# Reshaping a nanobody against a Ryr domain protein

The target was a protein containing a ryanodine receptor Ryr domain, and the sequence used may represent just one domain of it. The site was a largely helical surface, with a few loop residues, that mixed charged and hydrophobic side chains.

Target sequence: MPVDWVARICHEANRAVQALTNDPAPSPAWEDAPEWQRESAVAGVETARSGATPEQLHESWRAHKEADGWTYGDVKDADAKTHPCLVPYGELPAEQRAKDAIFHAIVRAVS

Starting nanobody: EVQLAESGGGLVEPGGSLRLSCAASGRGFGILVLGWGRQAPGKQRELVATIGASGLTKYVDSVKGRFTISRDNAKNTVYLQMNSLKPEDTAVYYCNARAPSWYDEPVTSWGQGTQVTVSS

A model of the two together, with the target as the first chain:
């Protein structure tokens, strides 16, 4: 299955989870998503296909954010450089780890 | 933060070749999306080539068939082989790395740049 089709499936699955959890900042539909968001989903699928685990992806992202001066905070705030996911993978809320697991399960199922 | 150091720029005649290298330090090189951008005088920086973790490459039309991006994960290095260079390729070339994240904007890192000048 083409990478962009898999990325679209993953994007829409995440939107379903966002709807169930009343996410205050839900993603737009794939067709309306900004290019950076579609490109990031495609890159995520490619990385998962190469064998990266959800933990490896999270820890790489976290290390980059922390190196750029970001720290943990209850809300994402670009001015304060805080993000609620800036914790070790095992400390992520089960809801967030579930989203990561669903993403990787989809990639594996359709690869 | 990934630290990126470019090398290999210089002055070359039209039709010539150069190979740019970018050494990356930091963890997780193998899962990053790597790339090369360039900025000509008076223009915005543009990505010209990218390579994903699986080796999937993308190029802008103006460099297709002339430029080849590659990566060596054992050496934490990304390369840009530039062949058949033209005066319009003159620019500062920047190494680029993106840490993918499907729940937030990707974190992007750029190097300091290396000058490529193509002149007759």
């Amino acid at each position: 299955m083409p990478v962009d089709w898999v990325a679209r499936i993953c994007h829409e699955a995440n939107r379903a989870v966002q709807a169930l959890t009343n996410d205050p900042a839900p993603s737009p539909a794939w067709e309306d998503a900004p290019e950076w968001q579609r490109e990031s989903a495609v890159a995520g699928v490619e990385t998962a296909r190469s064998g990266a685990t959800p933990e490896q992806l999270h820890e790489s992202w976290r290390a980059h954010k922390e190196a750029d001066g970001w720290t943990y905070g209850d809300v994402k705030d670009a001015d304060a450089k805080t993000h609620p996911c800036l914790v070790p993978y095992g400390e992520l809320p089960a809801e967030q780890r579930a989203k990561d697991a669903i993403f990787h399960a989809i990639v594996r199922a359709v690869s | 933060e990934v630290q990126l150091a470019e090398s290999g720029g210089g002055l070359v005649e039209p039709g010539g070749s150069l190979r740019l290298s970018c050494a990356a330090s930091g963890r997780g090189f193998g899962i990053l999306v790597l790339g090369w951008g360039r900025q000509a005088p008076g223009k915005q920086r543009e990505l010209v080539a990218t390579i994903g973790a699986s080796g999937l490459t993308k190029y802008v039309d103006s460099v297709k068939g002339r430029f080849t991006i590659s990566r060596d994960n054992a050496k934490n290095t990304v390369y840009l082989q530039m062949n058949s260079l033209k005066p319009e390729d003159t620019a500062v070339y920047y190494c680029n790395a993106r840490a993918p994240s499907w729940y937030d904007e990707p974190v992007t890192s750029w190097g300091q740049g290396t000058q490529v000048t193509v002149s007759s």

All structures and binding effects described here were computed, and none was measured. Numbering runs sequentially along each chain rather than following an antibody scheme.

The nanobody, a single antibody domain of 120 residues, approached with its three binding loops. CDR1 lay near target Thr47, Ser60 and His64, CDR2 beside target Glu46, and CDR3 reached toward target Trp61 and Phe103. Each candidate was built from and compared with the best design so far, called the working design.

## 1. I31L

I31L was predicted to boost binding and became the working design. In CDR1, isoleucine had touched target Thr47, Leu57 and Ser60, whereas leucine met Gln56 and Ser60. Leucine branches farther from the backbone, which may have suited this helical surface, but the contacts offered no clear explanation.

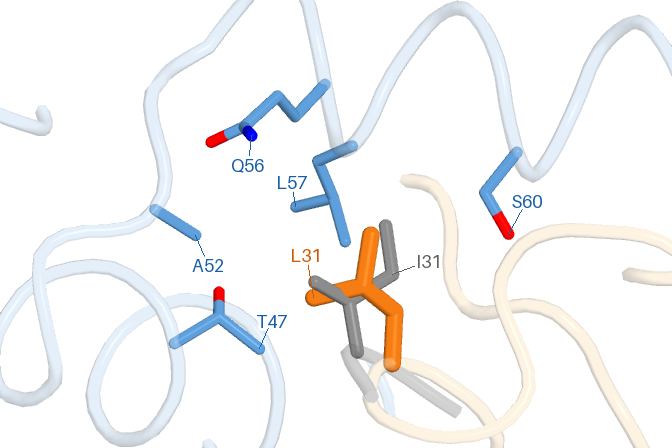
I31L beside target Thr47, Gln56, Leu57 and Ser60, with the old side chain gray, the new one orange and target residues blue. Only one of the repeated predictions is pictured each time, with dashes for its possible hydrogen bonds; the discussion ignores those that don't recur across predictions.

## 2. S54L

With S54L, predicted affinity was higher, and the substitution was kept. This CDR2 serine had hydrogen-bonded to target Glu46. Leucine made a backbone bond to that residue and also reached target Arg49 and Ser50, while binder Ala53 and Gly55 gained backbone bonds to Glu46. The added packing probably helped seat the loop, as even charged residues offer hydrocarbon stems to lean against.

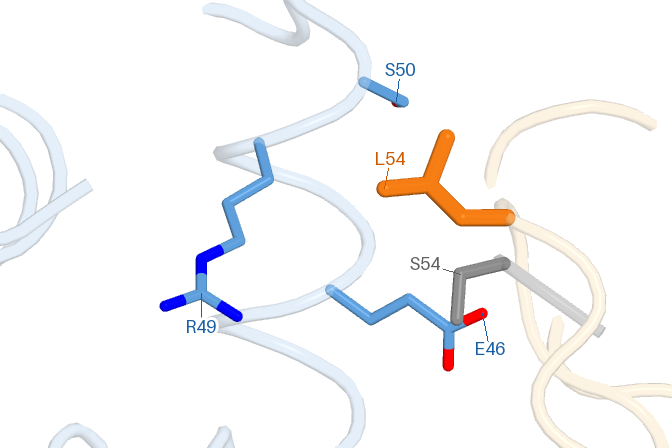
S54L with target Glu46, Arg49 and Ser50.

## 3. K58R/Y103G

K58R/Y103G was predicted to diminish binding sharply and gave no reliable binding orientation. Binder Lys58 had only grazed target Glu35 and Glu39. Binder Tyr103, in CDR3, had hydrogen-bonded to target His58 and Asp100 and rested against Trp61, Cys85 and Gln96. Removing that ring was a plausible cause, though the two changes were not separated.

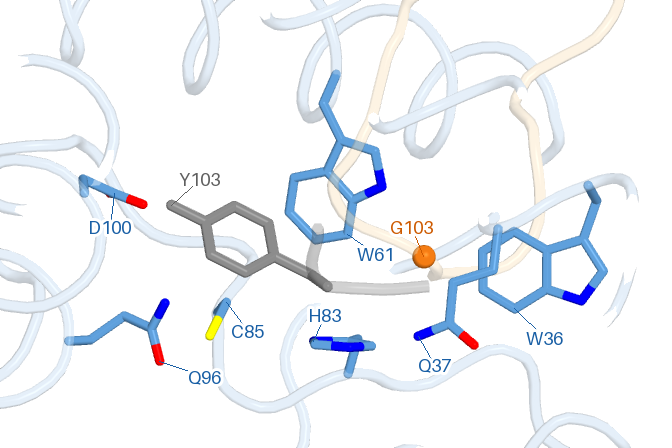
Y103G laid onto the earlier design's pose, near target Trp61, His83, Cys85, Gln96 and Asp100.

## 4. L31F/W102F/Y103P

L31F/W102F/Y103P was expected to reduce affinity greatly, and its placement on the target was uncertain. In the working design, binder Leu31 touched target Thr47 and Gln56, and binder Trp102 touched target Cys10, Asn14 and Phe103. Shrinking that tryptophan while constraining the next position with proline may have disrupted the CDR3 tip, but no single substitution could be blamed.

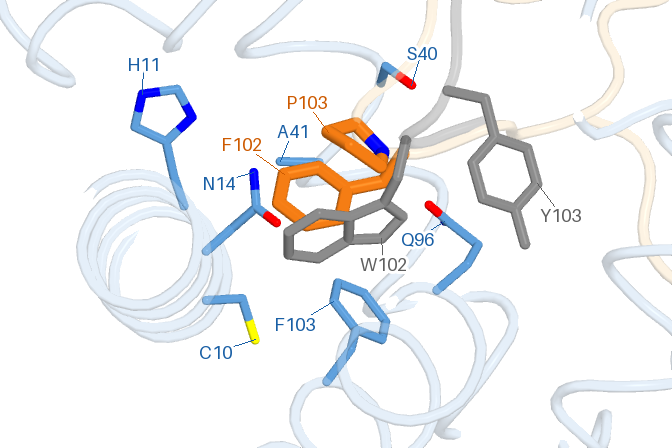
W102F and Y103P near target Cys10, Asn14, Gln96 and Phe103.

## 5. L31I/L54G/W102T

The modelled interface deteriorated badly with L31I/L54G/W102T. Binder Ile31 returned to its original contacts. Binder Gly54 kept the backbone bond to target Glu46 but lost the packing around it. Binder Thr102 hydrogen-bonded to target Asp100 and still touched Phe103, yet left Cys10 and Asn14. The new polar bond apparently could not offset the combined loss of hydrophobic surface.

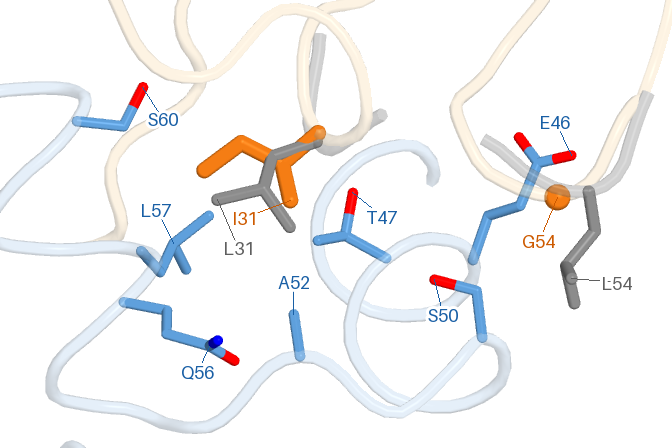
L31I and L54G near target Glu46, Thr47, Ser50, Gln56 and Leu57.

## 6. G30S/L31I/P100V

G30S/L31I/P100V left predicted affinity essentially unchanged and was not adopted. Binder position 30 made no lasting contact as either residue, Ile31 added a contact with target Ser60, and binder Val100 lay against target Ala43 as proline had. Binder Ser101 lost hydrogen bonds while Trp102 gained packing, so opposing effects may have cancelled.

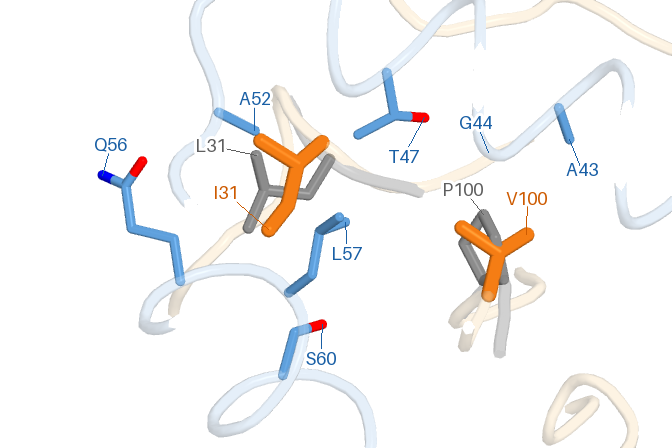
L31I and P100V near target Ala43, Thr47, Gln56 and Ser60.

## 7. W102Y

The W102Y candidate was predicted to bind more weakly. Tyrosine kept tryptophan's contact with target Phe103 but lost those with Cys10 and Asn14. Within this version of CDR3, the smaller ring seemed to fill the available space less well.

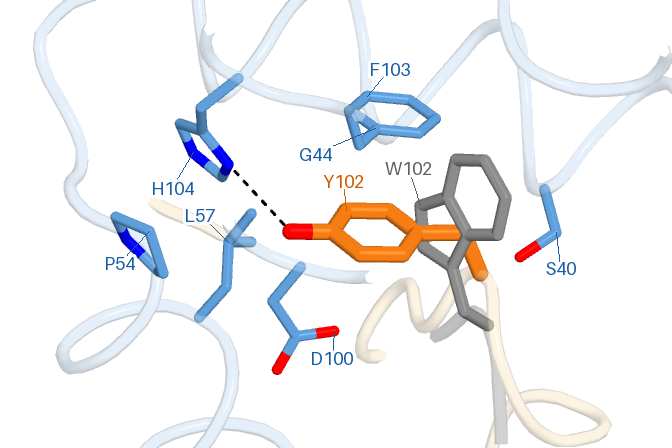
W102Y among target Gly44, Pro54, Leu57, Asp100 and Phe103.

## 8. Y103L

Predicted binding held about steady with Y103L, so the working design retained tyrosine. Leucine gave up the hydrogen bonds to target His58 and Asp100, stayed against Trp61, Cys85 and Gln96, and added a backbone bond to target His83. This suggested that hydrophobic bulk mattered more here than the tyrosine hydroxyl.

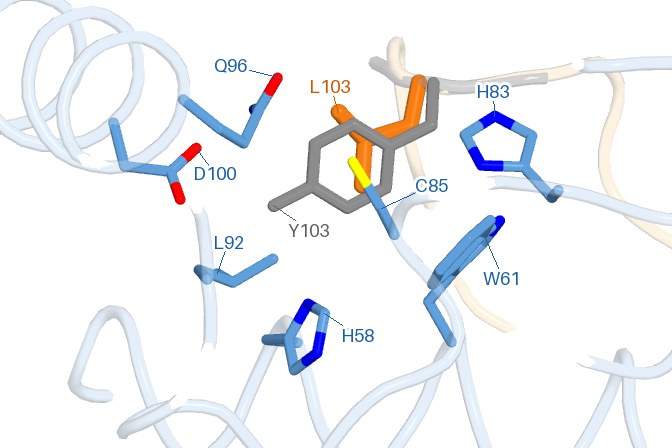
Y103L with target His58, Trp61, His83, Cys85, Gln96 and Asp100.

## 9. L56R/E105M

For L56R/E105M, predicted affinity was far lower. Binder Arg56 touched target Val3 and formed a salt bridge with Asp4, but lost leucine's packing against Glu46, and binder Ala53 lost its bond to that glutamate. Binder Met105 stayed against target Trp36 without the backbone bond to Lys65. Either loop could have been responsible, and the new salt bridge did not rescue the pair.

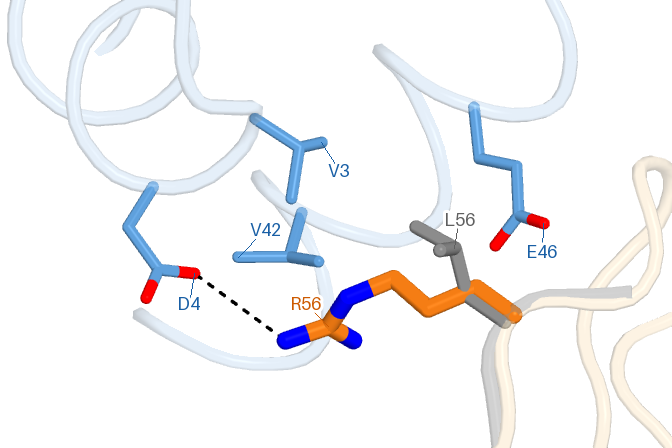
L56R with target Val3, Asp4, Val42 and Glu46.

## 10. P100W/Y103E

P100W/Y103E was predicted to diminish binding severely. Binder Trp100 extended beyond target Ala43 to Ser40, Gly44 and Leu57, hydrogen-bonding to the Ser40 backbone. Binder Glu103 kept a bond to target His58 but left Trp61 and placed its negative charge near target Asp100. Repulsion there, crowding by the tryptophan, or both may have outweighed the added contacts.

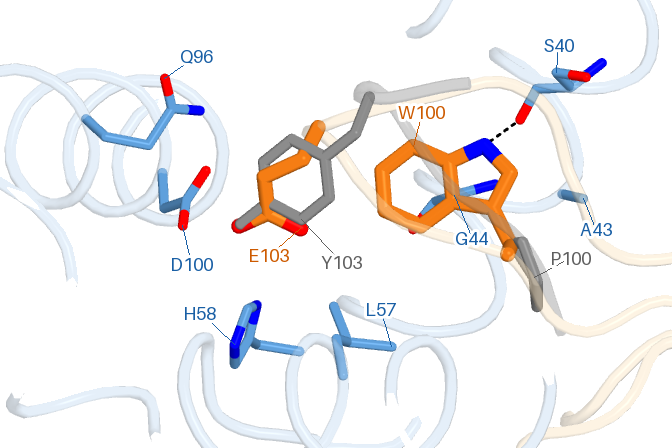
P100W and Y103E near target Ser40, Ala43, Leu57, His58 and Asp100.

## 11. L54I/P100G

The L54I/P100G candidate was predicted to bind much more weakly. Binder Ile54 preserved leucine's contacts with target Glu46, Arg49 and Ser50. Binder Gly100 only brushed target Ala43, where proline had sat firmly, and binder Ser101 lost its bond to target Trp61. Lost packing and a floppier CDR3 were the likelier explanation, although isoleucine was not tested alone.

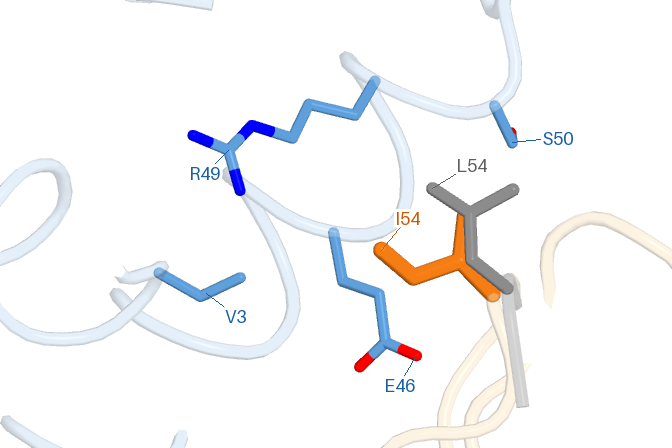
L54I with target Val3, Glu46, Arg49 and Ser50.

## 12. L54F/L56F/K58D

L54F/L56F/K58D was expected to reduce affinity drastically, and no dependable complex emerged. Both binder leucines had flanked target Glu46, so two rigid rings may have crowded it. Aspartate at binder position 58 also put negative charge where lysine had approached target Glu35 and Glu39. Without a trustworthy structure, both ideas remained conjecture.

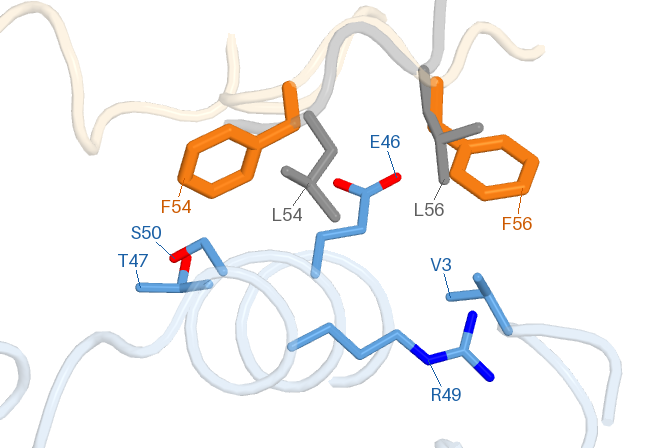
L54F and L56F near target Glu46, Thr47, Arg49 and Ser50.

## 13. E105P

With E105P, the modelled interface deteriorated. Proline still touched target Trp36 but lost glutamate's backbone bond to target Lys65. Its neighbors suffered too, as binder Asp104 lost packing against target Lys65 and His83, and binder Pro106 left target Trp36. Proline restricts backbone angles and lacks an amide hydrogen, so it probably distorted this stretch.

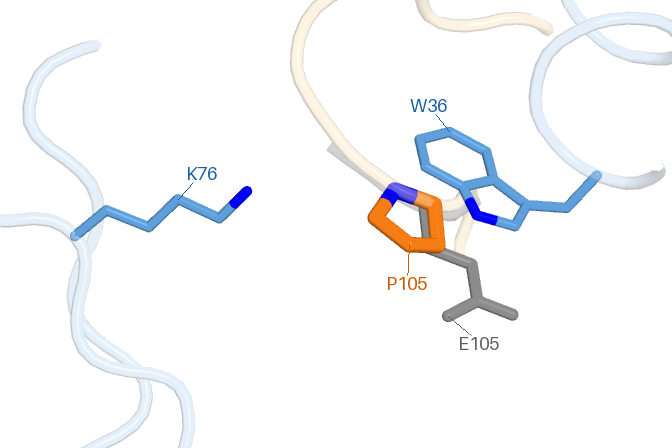
E105P with target Trp36 and Lys76.

## 14. L54F

L54F alone was predicted to diminish binding greatly. Phenylalanine touched target Glu46, Thr47 and Ser50, but lost leucine's contact with Arg49 and its backbone bond to Glu46. Binder Ala53 also left target Thr47. The flat ring appeared to unseat CDR2, suggesting that shape mattered here as well as hydrophobicity.

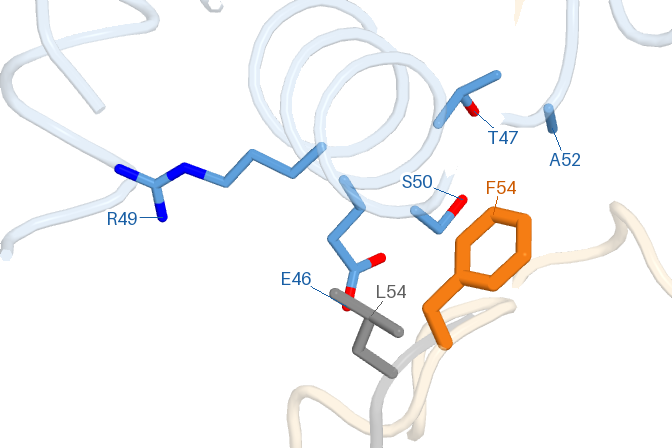
L54F with target Glu46, Thr47, Arg49 and Ser50.

## 15. R27Y/W102Y/D104N

R27Y/W102Y/D104N was expected to enhance affinity, and all three substitutions entered the working design. Binder Arg27 had made no stable contact, whereas tyrosine lay against target Ser60 and Ala63 and made a backbone bond to His64. Binder Asn104 gave up aspartate's salt bridges with target Lys65 and Lys76 and rested on Trp61.

The CDR3 tip also rearranged. Binder Tyr102 now met target Gly44, Pro54, Leu57, Asp100 and Phe103, while binder Tyr103 moved to target Asn14, Lys99 and Phe103. Since W102Y alone had been unfavorable, the gain presumably depended on one or both companions.

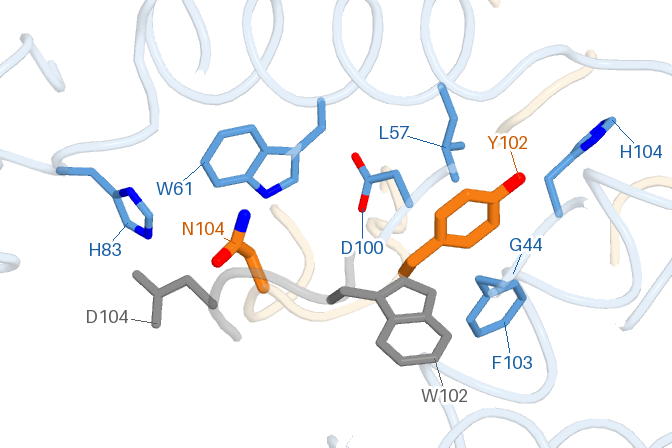
W102Y and D104N near target Gly44, Leu57, Trp61, Asp100 and Phe103.

## 16. P100I/Y103F

The modelled interface improved with P100I/Y103F, and both were carried forward. Binder Ile100 kept proline's contact with target Ala43 and reached Leu57, although binder Ser101 lost its backbone bond to target Ser40. Binder Phe103 matched tyrosine's contacts with target Asn14, Lys99 and Phe103. Fuller hydrophobic packing or shedding an unneeded hydroxyl could each have helped.

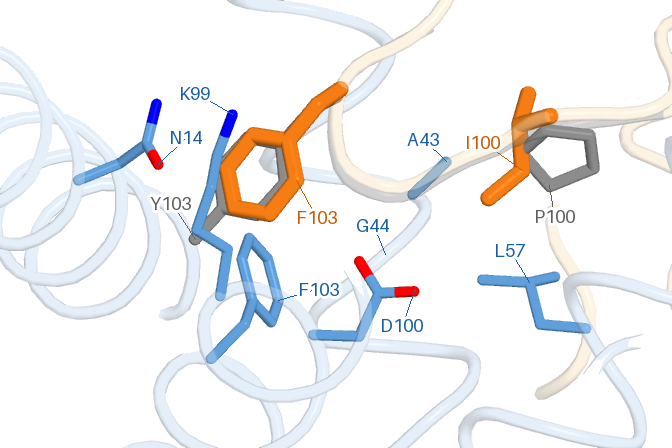
P100I and Y103F near target Asn14, Ala43, Leu57, Lys99 and Phe103.

## 17. E105Y

E105Y made little difference to predicted binding and was set aside. Tyrosine preserved the contact with target Trp36 and the backbone bond that this position now made to target Trp61, but lost glutamate's salt bridge with target Lys76. That charge pair therefore seemed dispensable.

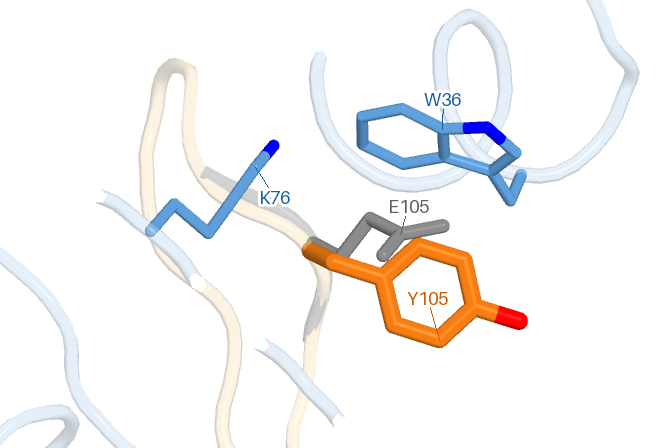
E105Y with target Trp36 and Lys76.

## 18. F103G

Predicted affinity was lower with F103G, so phenylalanine stayed. Glycine lost the ring's contacts with target Asn14, Lys99 and Phe103 and made no lasting ones of its own. Binder Asn104 gained a hydrogen bond to target His83, which apparently could not make up for the vacated space.

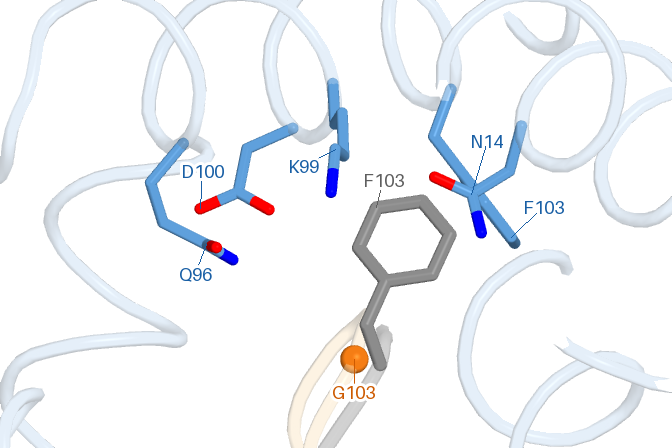
F103G near target Asn14, Gln96, Lys99, Asp100 and Phe103.

## The final design

Candidate 16 was the best overall, carrying R27Y/I31L/S54L/P100I/W102Y/Y103F/D104N. It was predicted to bind much more tightly than the starting nanobody, with a confidently modelled interface.

Final nanobody: EVQLAESGGGLVEPGGSLRLSCAASGYGFGLLVLGWGRQAPGKQRELVATIGALGLTKYVDSVKGRFTISRDNAKNTVYLQMNSLKPEDTAVYYCNARAISYFNEPVTSWGQGTQVTVSS

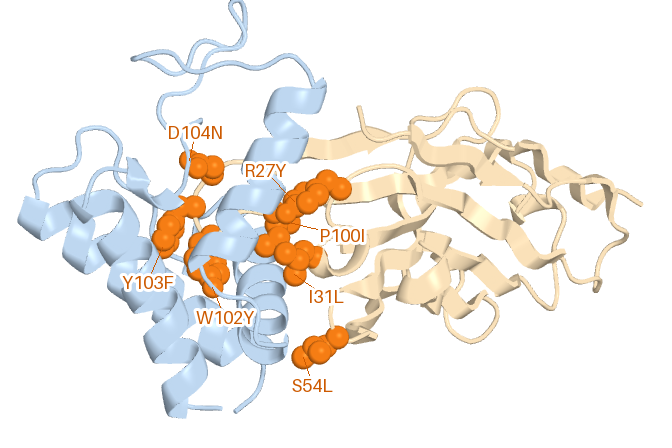
The final complex, with the target pale blue, the binder pale orange and side chains that differ from the start shown as orange spheres.

## What this target wants from a binder

The predictions favored well-fitted hydrophobic side chains supported by backbone hydrogen bonds. In CDR2, the backbone of binder residues 53 to 56 gripped target Glu46, with leucine preferred at 54 and retained at 56. In CDR1, they favored leucine at 31 near target Gln56 and, as part of a combination, tyrosine at 27 near target Ser60 and His64.

In CDR3, the favored arrangement had a medium aliphatic residue at binder position 100 against target Ala43 and Leu57, an aromatic at 102, and hydrophobic bulk at 103, with the last two meeting target Phe103. The best ring at 102 appeared to depend on the other substitutions present. Binder positions 104 and 105 could each give up their salt bridges, though 105 seemed to need its backbone bond. The bridge from binder Arg98 to target Glu39 persisted but was never tested.

The clearest things to avoid in these predictions were phenylalanine at binder position 54, glycine at 103 and proline at 105. Glycine at 54 or 100, tryptophan at 100, arginine at 56 and an acidic side chain near target Asp100 were also suspect, but appeared only in combinations.